The target was the bifunctional folate synthesis protein from Bacillota, possibly a single domain of it.

Target sequence: MDKIEIKNLEIFANHGVFPEENILGQKFVISATLYTDTRKAGLTDELTASIHYGEVSHMITKFTKEHTYKLLEALAENLCQMLLQELPLLKMITLRVEKPWAPVGLPLETVAVEITRGWHTAYVAFGSNLGDKKKFLDDGIQGLRTTPSCEVEAVSEYLVTEPYGDVEQDEFLNGVLKLRTLLTPEELLDRLHELEAAANRERIIHWGPRTLDLDILFYDNEIIDTPDLHIPHIDMENRDFVLKPMDEIAPYYRHPVLNKTIHQLLNELLAKDNQ

Starting minibinder sequence: EDEDDEDEDDEEESDEYLAKALKTMFALDASLFLKNAAEYGDLEEAEESLDAFVEQLRRNYKEYLDRFGLGDLEDFFEELVEEMRETLREQFAQ

The predicted pose of the binder on its target:
């Protein structure tokens, strides 16, 4: 991925855990690597097609002077978040914050924190099988739209699933959405749990039946297998109510474990069903 | 914009306040060095580390003086270095 570099921007600011640091201040040295596609700007020579490194340098300087944090990690984290949210063309940033005058009591050149943050792509499956299903799904999706650091980029049509083997079972509404997020996988899971809990509280209060189910299908190309979190979602390749809406919005997305596109997985599943 | 103008004026009127803060910061940094010095194996190793630390501290101290336009606090700095060296020798004599 193309990048724009700001190297060794010097800023005098008051970050630190000691009160003397907050009063006196010291030099900080900030370097930023801005990951963005530069091709259009290069072909058109138009500044609006690029990230303006002079403006970014001033944004970093202003933010660093206007805030006081105890930790370099906090400064770096909040700087990254501000830049990613304010700069539409910025996909990912590597930020290095140095504190060469840090009161460590040892002969050293500098101390530094370097972090990399960026927008991630997640796919979330949603389902409801009780009560006002469409309302629960609409509310859950709206909850994600209003979540800071999240942007819902696409939502599939809602798929009605036939009752499994029993006419007394309610129909399921299912779908998938594509999400752009600054949240980690664990933070996203926590947010989805909050939205599920909100739906359950409203159901209980209004005598409504459960339910909103929100599951992470994919998070970039990551493979996570812990007691609390499984990405890619377990068994999704056998579930037409996941694969059909996924094929609608992301047919060419490649499953990182199975090494097949969503479209291939769906076709294989449908071929099995015809046997 | 308004933040920048007020900060400059206050700093120029508070040279004694800034000088006190600078002295306190260097005393803090010296105290941290002396606390860490217990980890050295002998006095010779500790004094070699002190020499490197003082050189770095001297460079940083000069940048503070230049930054704030403060007078020459070199007497304070050299007195602090002497105190650090004496304290270090006392620590290893026990």
């Amino acid at each position: 991925m193309d990048k724009i570099e700001i190297k060794n921007l010097e800023i005098f600011a008051n970050h630190g855990v000691f009160p003397e640091e907050n009063i006196l201040g010291q030099k900080f040295v900030i370097s930023a690597t801005l990951y963005t596609d530069t091709r259009k700007a290069g072909l058109t020579d138009e500044l609006t097609a690029s990230i303006h490194y002079g403006e970014v340098s001033h944004m970093i300087t202003k933010f660093t002077k206007e805030h006081t944090y105890k930790l370099l990690e906090a400064l770096a984290e909040n700087l990254c978040q501000m830049l990613l949210q304010e700069l539409p063309l910025l996909k990912m940033i590597t930020l290095r914050v140095e504190k060469p005058w840090a009161p460590v009591g040892l002969p050293l050149e500098t101390v530094a924190v370097e972090i990399t943050r960026g927008w991630h792509t997640a796919y979330v499956a949603f389902g409801s099988n009780l009560g006002d299903k469409k309302k629960f799904l609409d509310d859950g999706i709206q909850g994600l739209r209003t979540t800071p650091s999240c942007e819902v980029e696409a939502v599939s049509e809602y798929l009605v699933t036939e009752p499994y083997g029993d006419v007394e079972q309610d129909e399921f509404l299912n779908g998938v959405l594509k999400l752009r997020t600054l949240l980690t996988p664990e933070e996203l899971l926590d947010r989805l749990h909050e939205l599920e809990a909100a739906a359950n509280r409203e159901r209980i209060i209004h005598w409504g039946p459960r339910t909103l189910d929100l599951d992470i299908l994919f998070y970039d190309n990551e493979i996570i297998d812990t007691p609390d979190l499984h990405i890619p979602h377990i068994d999704m390749e056998n579930r037409d109510f996941v694969l059909k809406p996924m094929d609608e919005i992301a047919p060419y997305y490649r499953h990182p474990v199975l090494n097949k596109t969503i479209h291939q997985l769906l076709n294989e599943l449908l071929a099995k069903d015809n046997q | 914009e308004d933040e920048d103008d007020e900060d400059e004026d206050d700093e120029e009127e508070s040279d004694e306040y800034l000088a006190k803060a600078l002295k306190t910061m260097f005393a803090l940094d010296a105290s941290l060095f002396l606390k860490n010095a217990a980890e050295y194996g002998d006095l010779e190793e500790a004094e070699e580390s002190l020499d490197a630390f003082v050189e770095q501290l001297r460079r940083n101290y000069k940048e503070y003086l230049d930054r704030f336009g403060l007078g020459d606090l070199e007497d304070f700095f050299e007195e602090l270095v002497e105190e650090m060296r004496e304290t270090l020798r006392e620590q290893f004599a026990q």

All structures and outcomes here came from computational prediction, and none was measured in an assay.

The first design changed F to M at position 53, in the binder's second helix. Under this mutation, predicted binding to the target was essentially unaffected. F53 had rested against the target's loop residues G105, L106 and P107, and methionine reached the same ones. A flexible nonpolar chain apparently covered this stretch as well as an aromatic ring did. The starting sequence remained the template, the best design so far and the basis for the next.

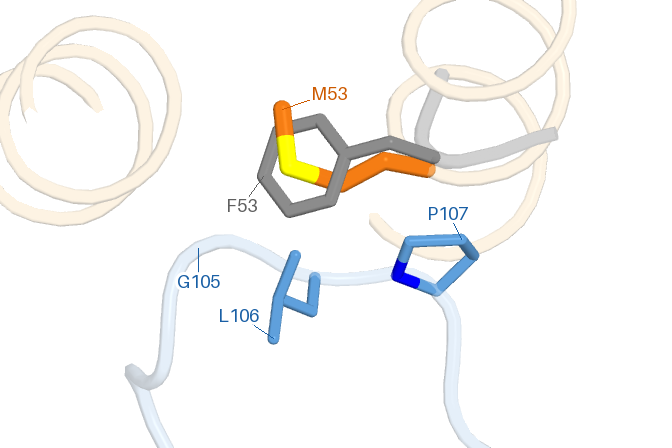
F to M at binder position 53 beside target G105, L106 and P107, with the old side chain in gray, the new one in orange and target residues in blue. These views use one predicted model apiece and draw its polar contacts as dashes; the description keeps to bonds found in a majority of the models.

The next design combined E to Q at position 63 with R to M at position 67, both in the second helix. In the modelled complex, the pair was an affinity-neutral change. Q63 lay against the target's W101 as glutamate had, and M67 took over arginine's contact with the target's F12. Elsewhere, the binder's M25 lost contact with target E21. Removing both charges together made little difference, which suggested that these residues mainly offered their carbon chains to the aromatic rings. Neither mutation was kept.

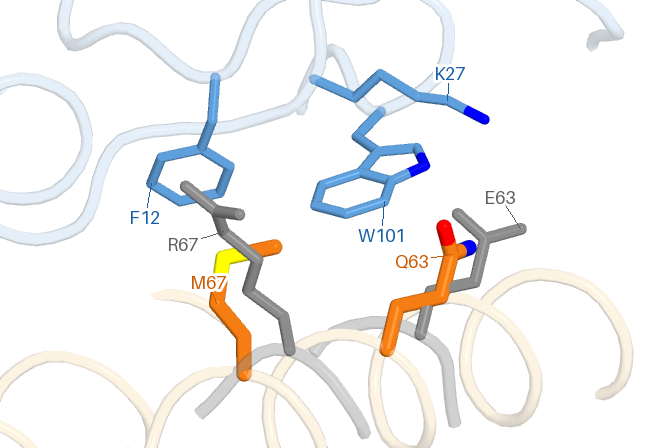
E to Q at position 63 and R to M at position 67, with target F12, K27 and W101.

With Y to R at position 17, in the first helix, the mutant was expected to bind the target about as avidly as the template. Tyrosine had leaned on I23 in a target helix, whereas arginine only grazed it. That contact therefore seemed to contribute little, and the template kept its tyrosine.

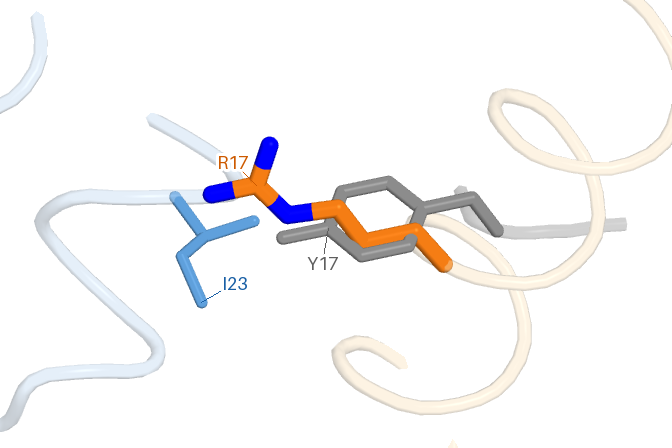
Y to R at position 17, with target I23.

A to D at position 21, also in the first helix, was then set against the template, and the advantage in predicted binding went to the template. The small alanine had sat against the target's L24. The variant could not be placed reliably on the target, so its contacts were unknown. A plausible cause was the cost of pressing a larger, charged group against leucine, away from water. The mutation was dropped.

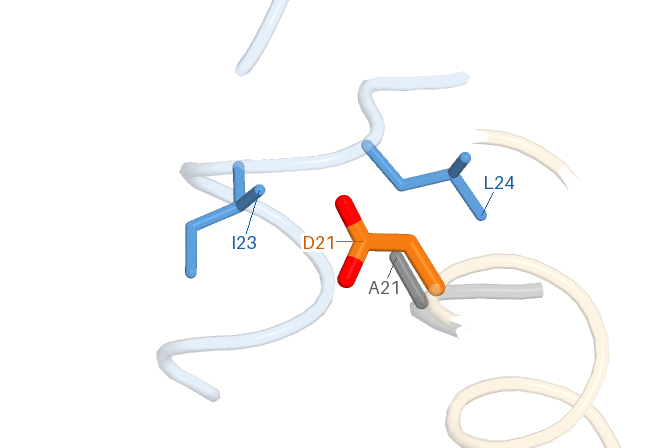
A to D at position 21, with target I23 and L24.

Another design paired A to S at position 52 with Q to E at position 56, in the second helix. Its computed binding underperformed the template's. A52 had touched the target's P107, and Q56 had just brushed its L108. The variant's placement was too uncertain to show new contacts. A hydroxyl beside proline or a negative charge near leucine could each have been unfavorable, but the effects could not be separated. Both were discarded.

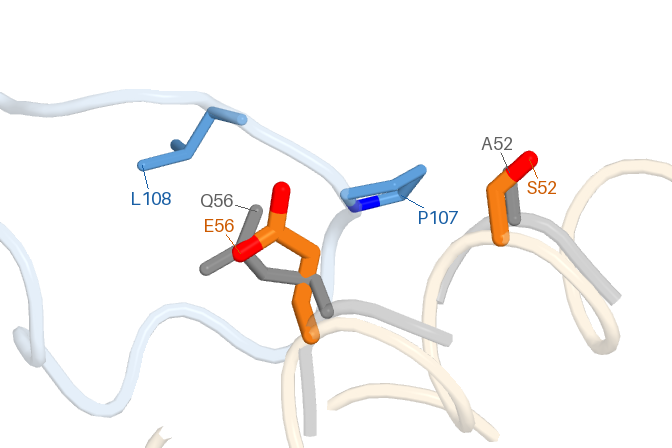
A to S at position 52 and Q to E at position 56, with target P107 and L108.

The same helix next received N to M at position 60 and F to P at position 68. Judged against the template, this variant's predicted hold on the target was looser. N60 had lain against target W101, and F68 against target F12 and L24. No dependable binding arrangement emerged for the variant. Proline removed a large nonpolar ring and tends to disrupt helices, making it a likely culprit, although methionine was never tried alone. The template was unchanged.

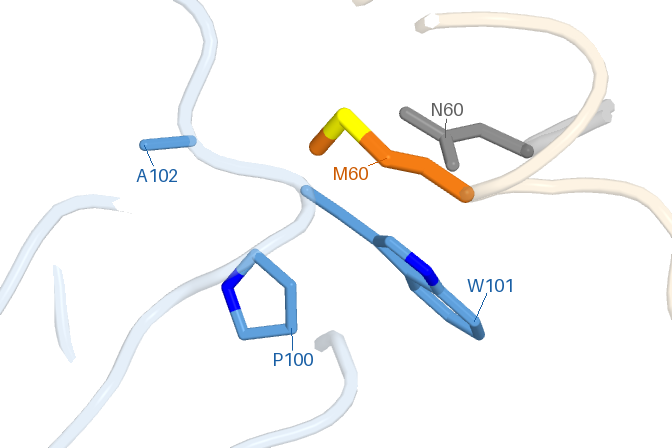
N to M at position 60, with the variant laid onto the earlier design's pose beside target P100, W101 and A102.

Under R to M at position 67, this time by itself, modelled binding was about the same. Methionine kept the contact with target F12, and the binder's nearby Y64 gained contacts with target F12 and Q26, to no evident benefit. In line with the earlier pair, position 67 did not appear to need a positive charge. Arginine stayed.

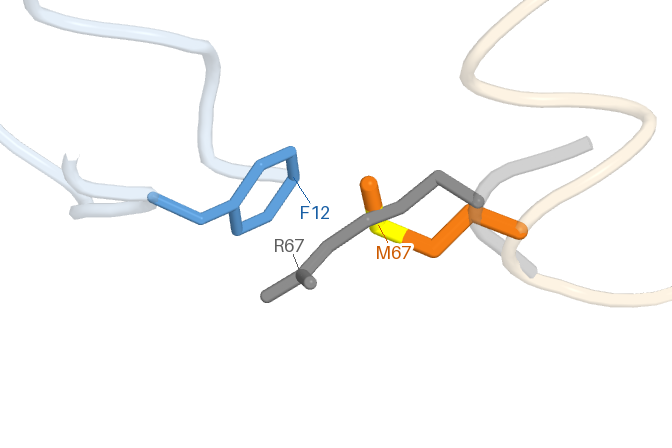
R to M at position 67, with target F12.

Y to F at position 64, in the second helix, was predicted to be an affinity-reducing change. Tyrosine had contacted the target's L24 and W101 and formed a hydrogen bond to the backbone of its G25. The variant's position on the target was unresolved. Since phenylalanine lacks only the hydroxyl, the result suggested that this hydrogen bond helped anchor the binder. Tyrosine was retained.

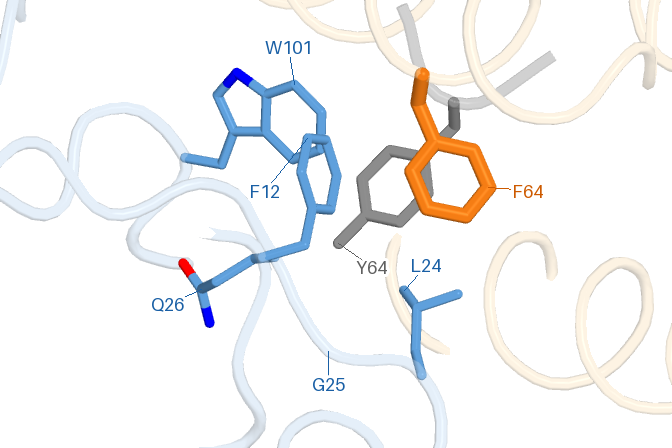
Y to F at position 64, with target F12, L24, G25, Q26 and W101.

The mutant with L to V at position 28, in the first helix, was expected to bind much as the template did. Both side chains met F18 in a target loop, so the shorter nonpolar group seemed sufficient. It offered no gain and was not adopted.

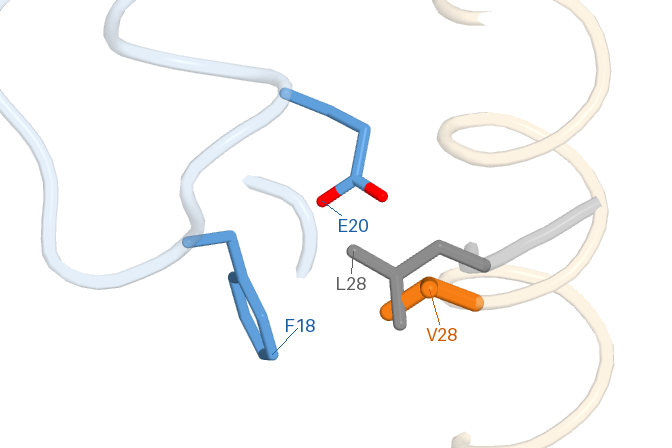
L to V at position 28, with target F18 and E20.

For E to K at position 3, near the binder's N-terminus, the comparison of predicted binding with the template was a tie. Neither residue made lasting contact with the target, which probably explained why reversing the charge mattered so little. The template again stood.

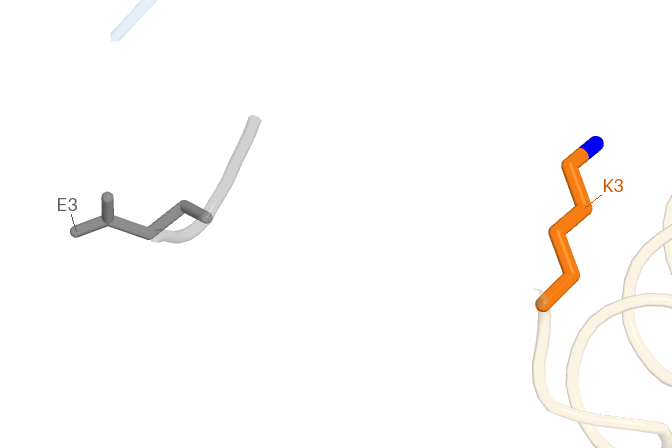
E to K at position 3, with the old binder laid onto the new pose and no target residue close enough to be drawn.

The following design carried L to M at position 32, in the first helix, and D to R at position 66, in the second. Its modelled binding outperformed the template's. Leucine had touched target V104, and the longer, more flexible methionine reached P103 as well. The binder's A21 also gained a contact with target I23. Position 66 had no persistent target contact before or after. Broader coverage of the nonpolar loop may have helped, but so may an indirect effect of the charge reversal, and neither mutation could be credited alone. This design became the template.

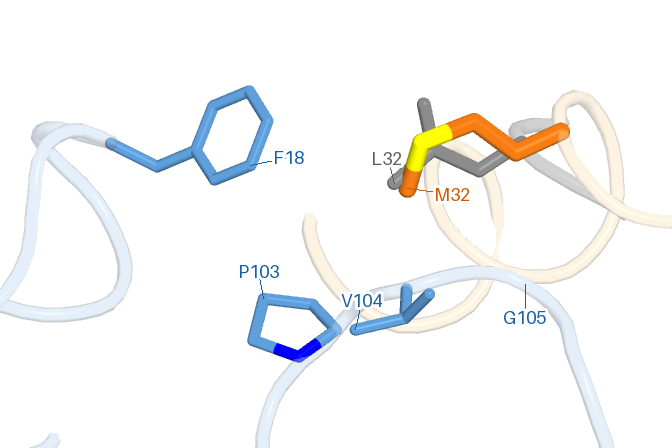
L to M at position 32, with target F18, P103, V104 and G105.

On that template, D to Q at position 29, in the first helix, made the predicted hold on the target much firmer. Aspartate had touched target P103 and hydrogen-bonded to the backbone of V104 and G105. Glutamine kept only the P103 contact, and the binder's M32 lost its own contact with that proline. These losses did not explain the large gain. Possibly, burying a negative charge against this nonpolar loop had cost more than the hydrogen bonds repaid. The mutation was carried into the template.

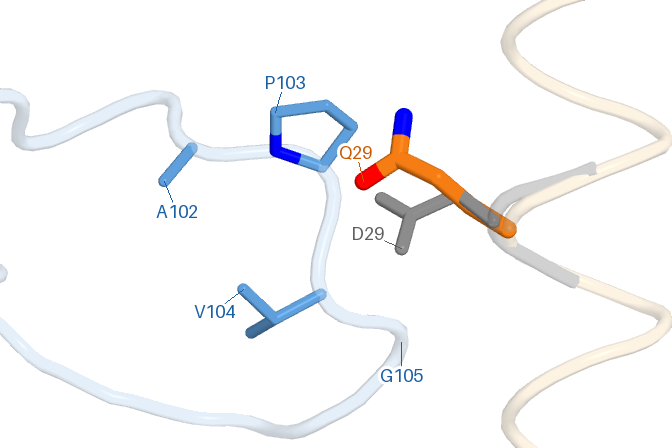
D to Q at position 29, with target A102, P103, V104 and G105.

Under F to L at position 53, computed binding was better than the updated template's. Leucine met the same target residues as phenylalanine, G105, L106 and P107, so the contacts gave no clear reason. Its compact, branched shape may have fitted the loop more closely. Methionine had been neutral here, though on the starting sequence, so merely removing the ring might not have been enough. Leucine joined the template.

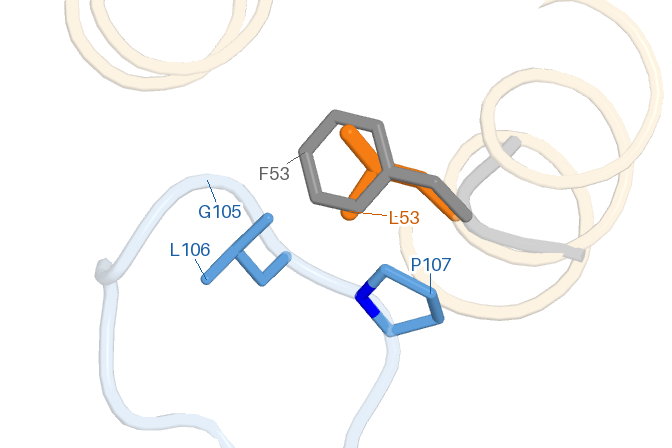
F to L at position 53, with target G105, L106 and P107.

A further design combined Y to F at position 40, in a binder loop, with Y to F at position 64. In the prediction, this was an affinity-reducing change. Position 40 only skimmed target L106 with either residue. F64 kept tyrosine's contacts with target L24, G25 and W101 and added F12, but lost the hydrogen bond to the G25 backbone. Together with the earlier single mutant, this pointed to the missing hydroxyl at position 64, although a contribution from position 40 could not be excluded. Neither mutation was kept.

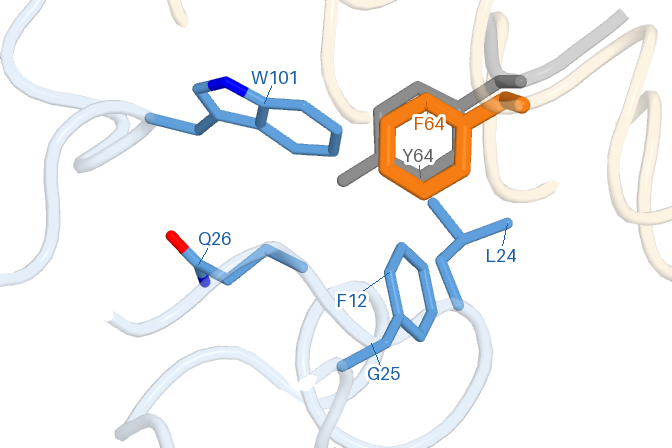
Y to F at position 64, with target F12, L24, G25, Q26 and W101.

The best design overall carried D to Q at position 29, L to M at position 32, F to L at position 53 and D to R at position 66. It was predicted to bind far better than the starting minibinder, with a confidently modelled interface.

Final sequence: EDEDDEDEDDEEESDEYLAKALKTMFALQASMFLKNAAEYGDLEEAEESLDALVEQLRRNYKEYLRRFGLGDLEDFFEELVEEMRETLREQFAQ

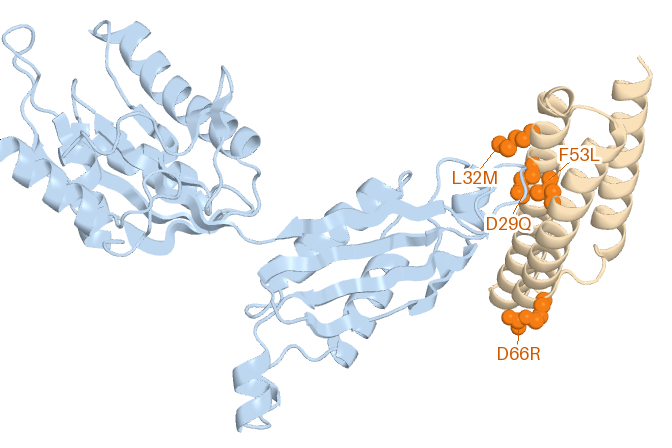
The whole final complex, with the target in pale blue, the binder in pale orange and the side chains that differ from the start as orange spheres.

Overall, the predictions favored a largely nonpolar interface with a few well-placed polar groups. In the binder's first helix, A21, L22 and M25 covered target L24, while L28 and M32 met target F18, and Q29 and M32 lay along target P103 and V104. Neutral glutamine was strongly preferred to aspartate at position 29, and small alanine to aspartate at position 21. Methionine at position 32 was supported only together with arginine at position 66.

In the second helix, the predictions favored leucine at position 53 against target G105 to P107, and tyrosine at position 64, with its hydrogen bond to the target's G25 backbone. Binder Q56 and N60 formed hydrogen bonds to the target's L108 backbone and W101 in the final model. These, along with A52 and F68, looked worth keeping, though they were changed only in pairs. Positions 3, 17, 28, 63 and 67 tolerated the substitutions tried. The main things to avoid were acidic side chains against the target's L24 and P103 patches, loss of the hydroxyl at position 64 and, probably, proline in the second helix.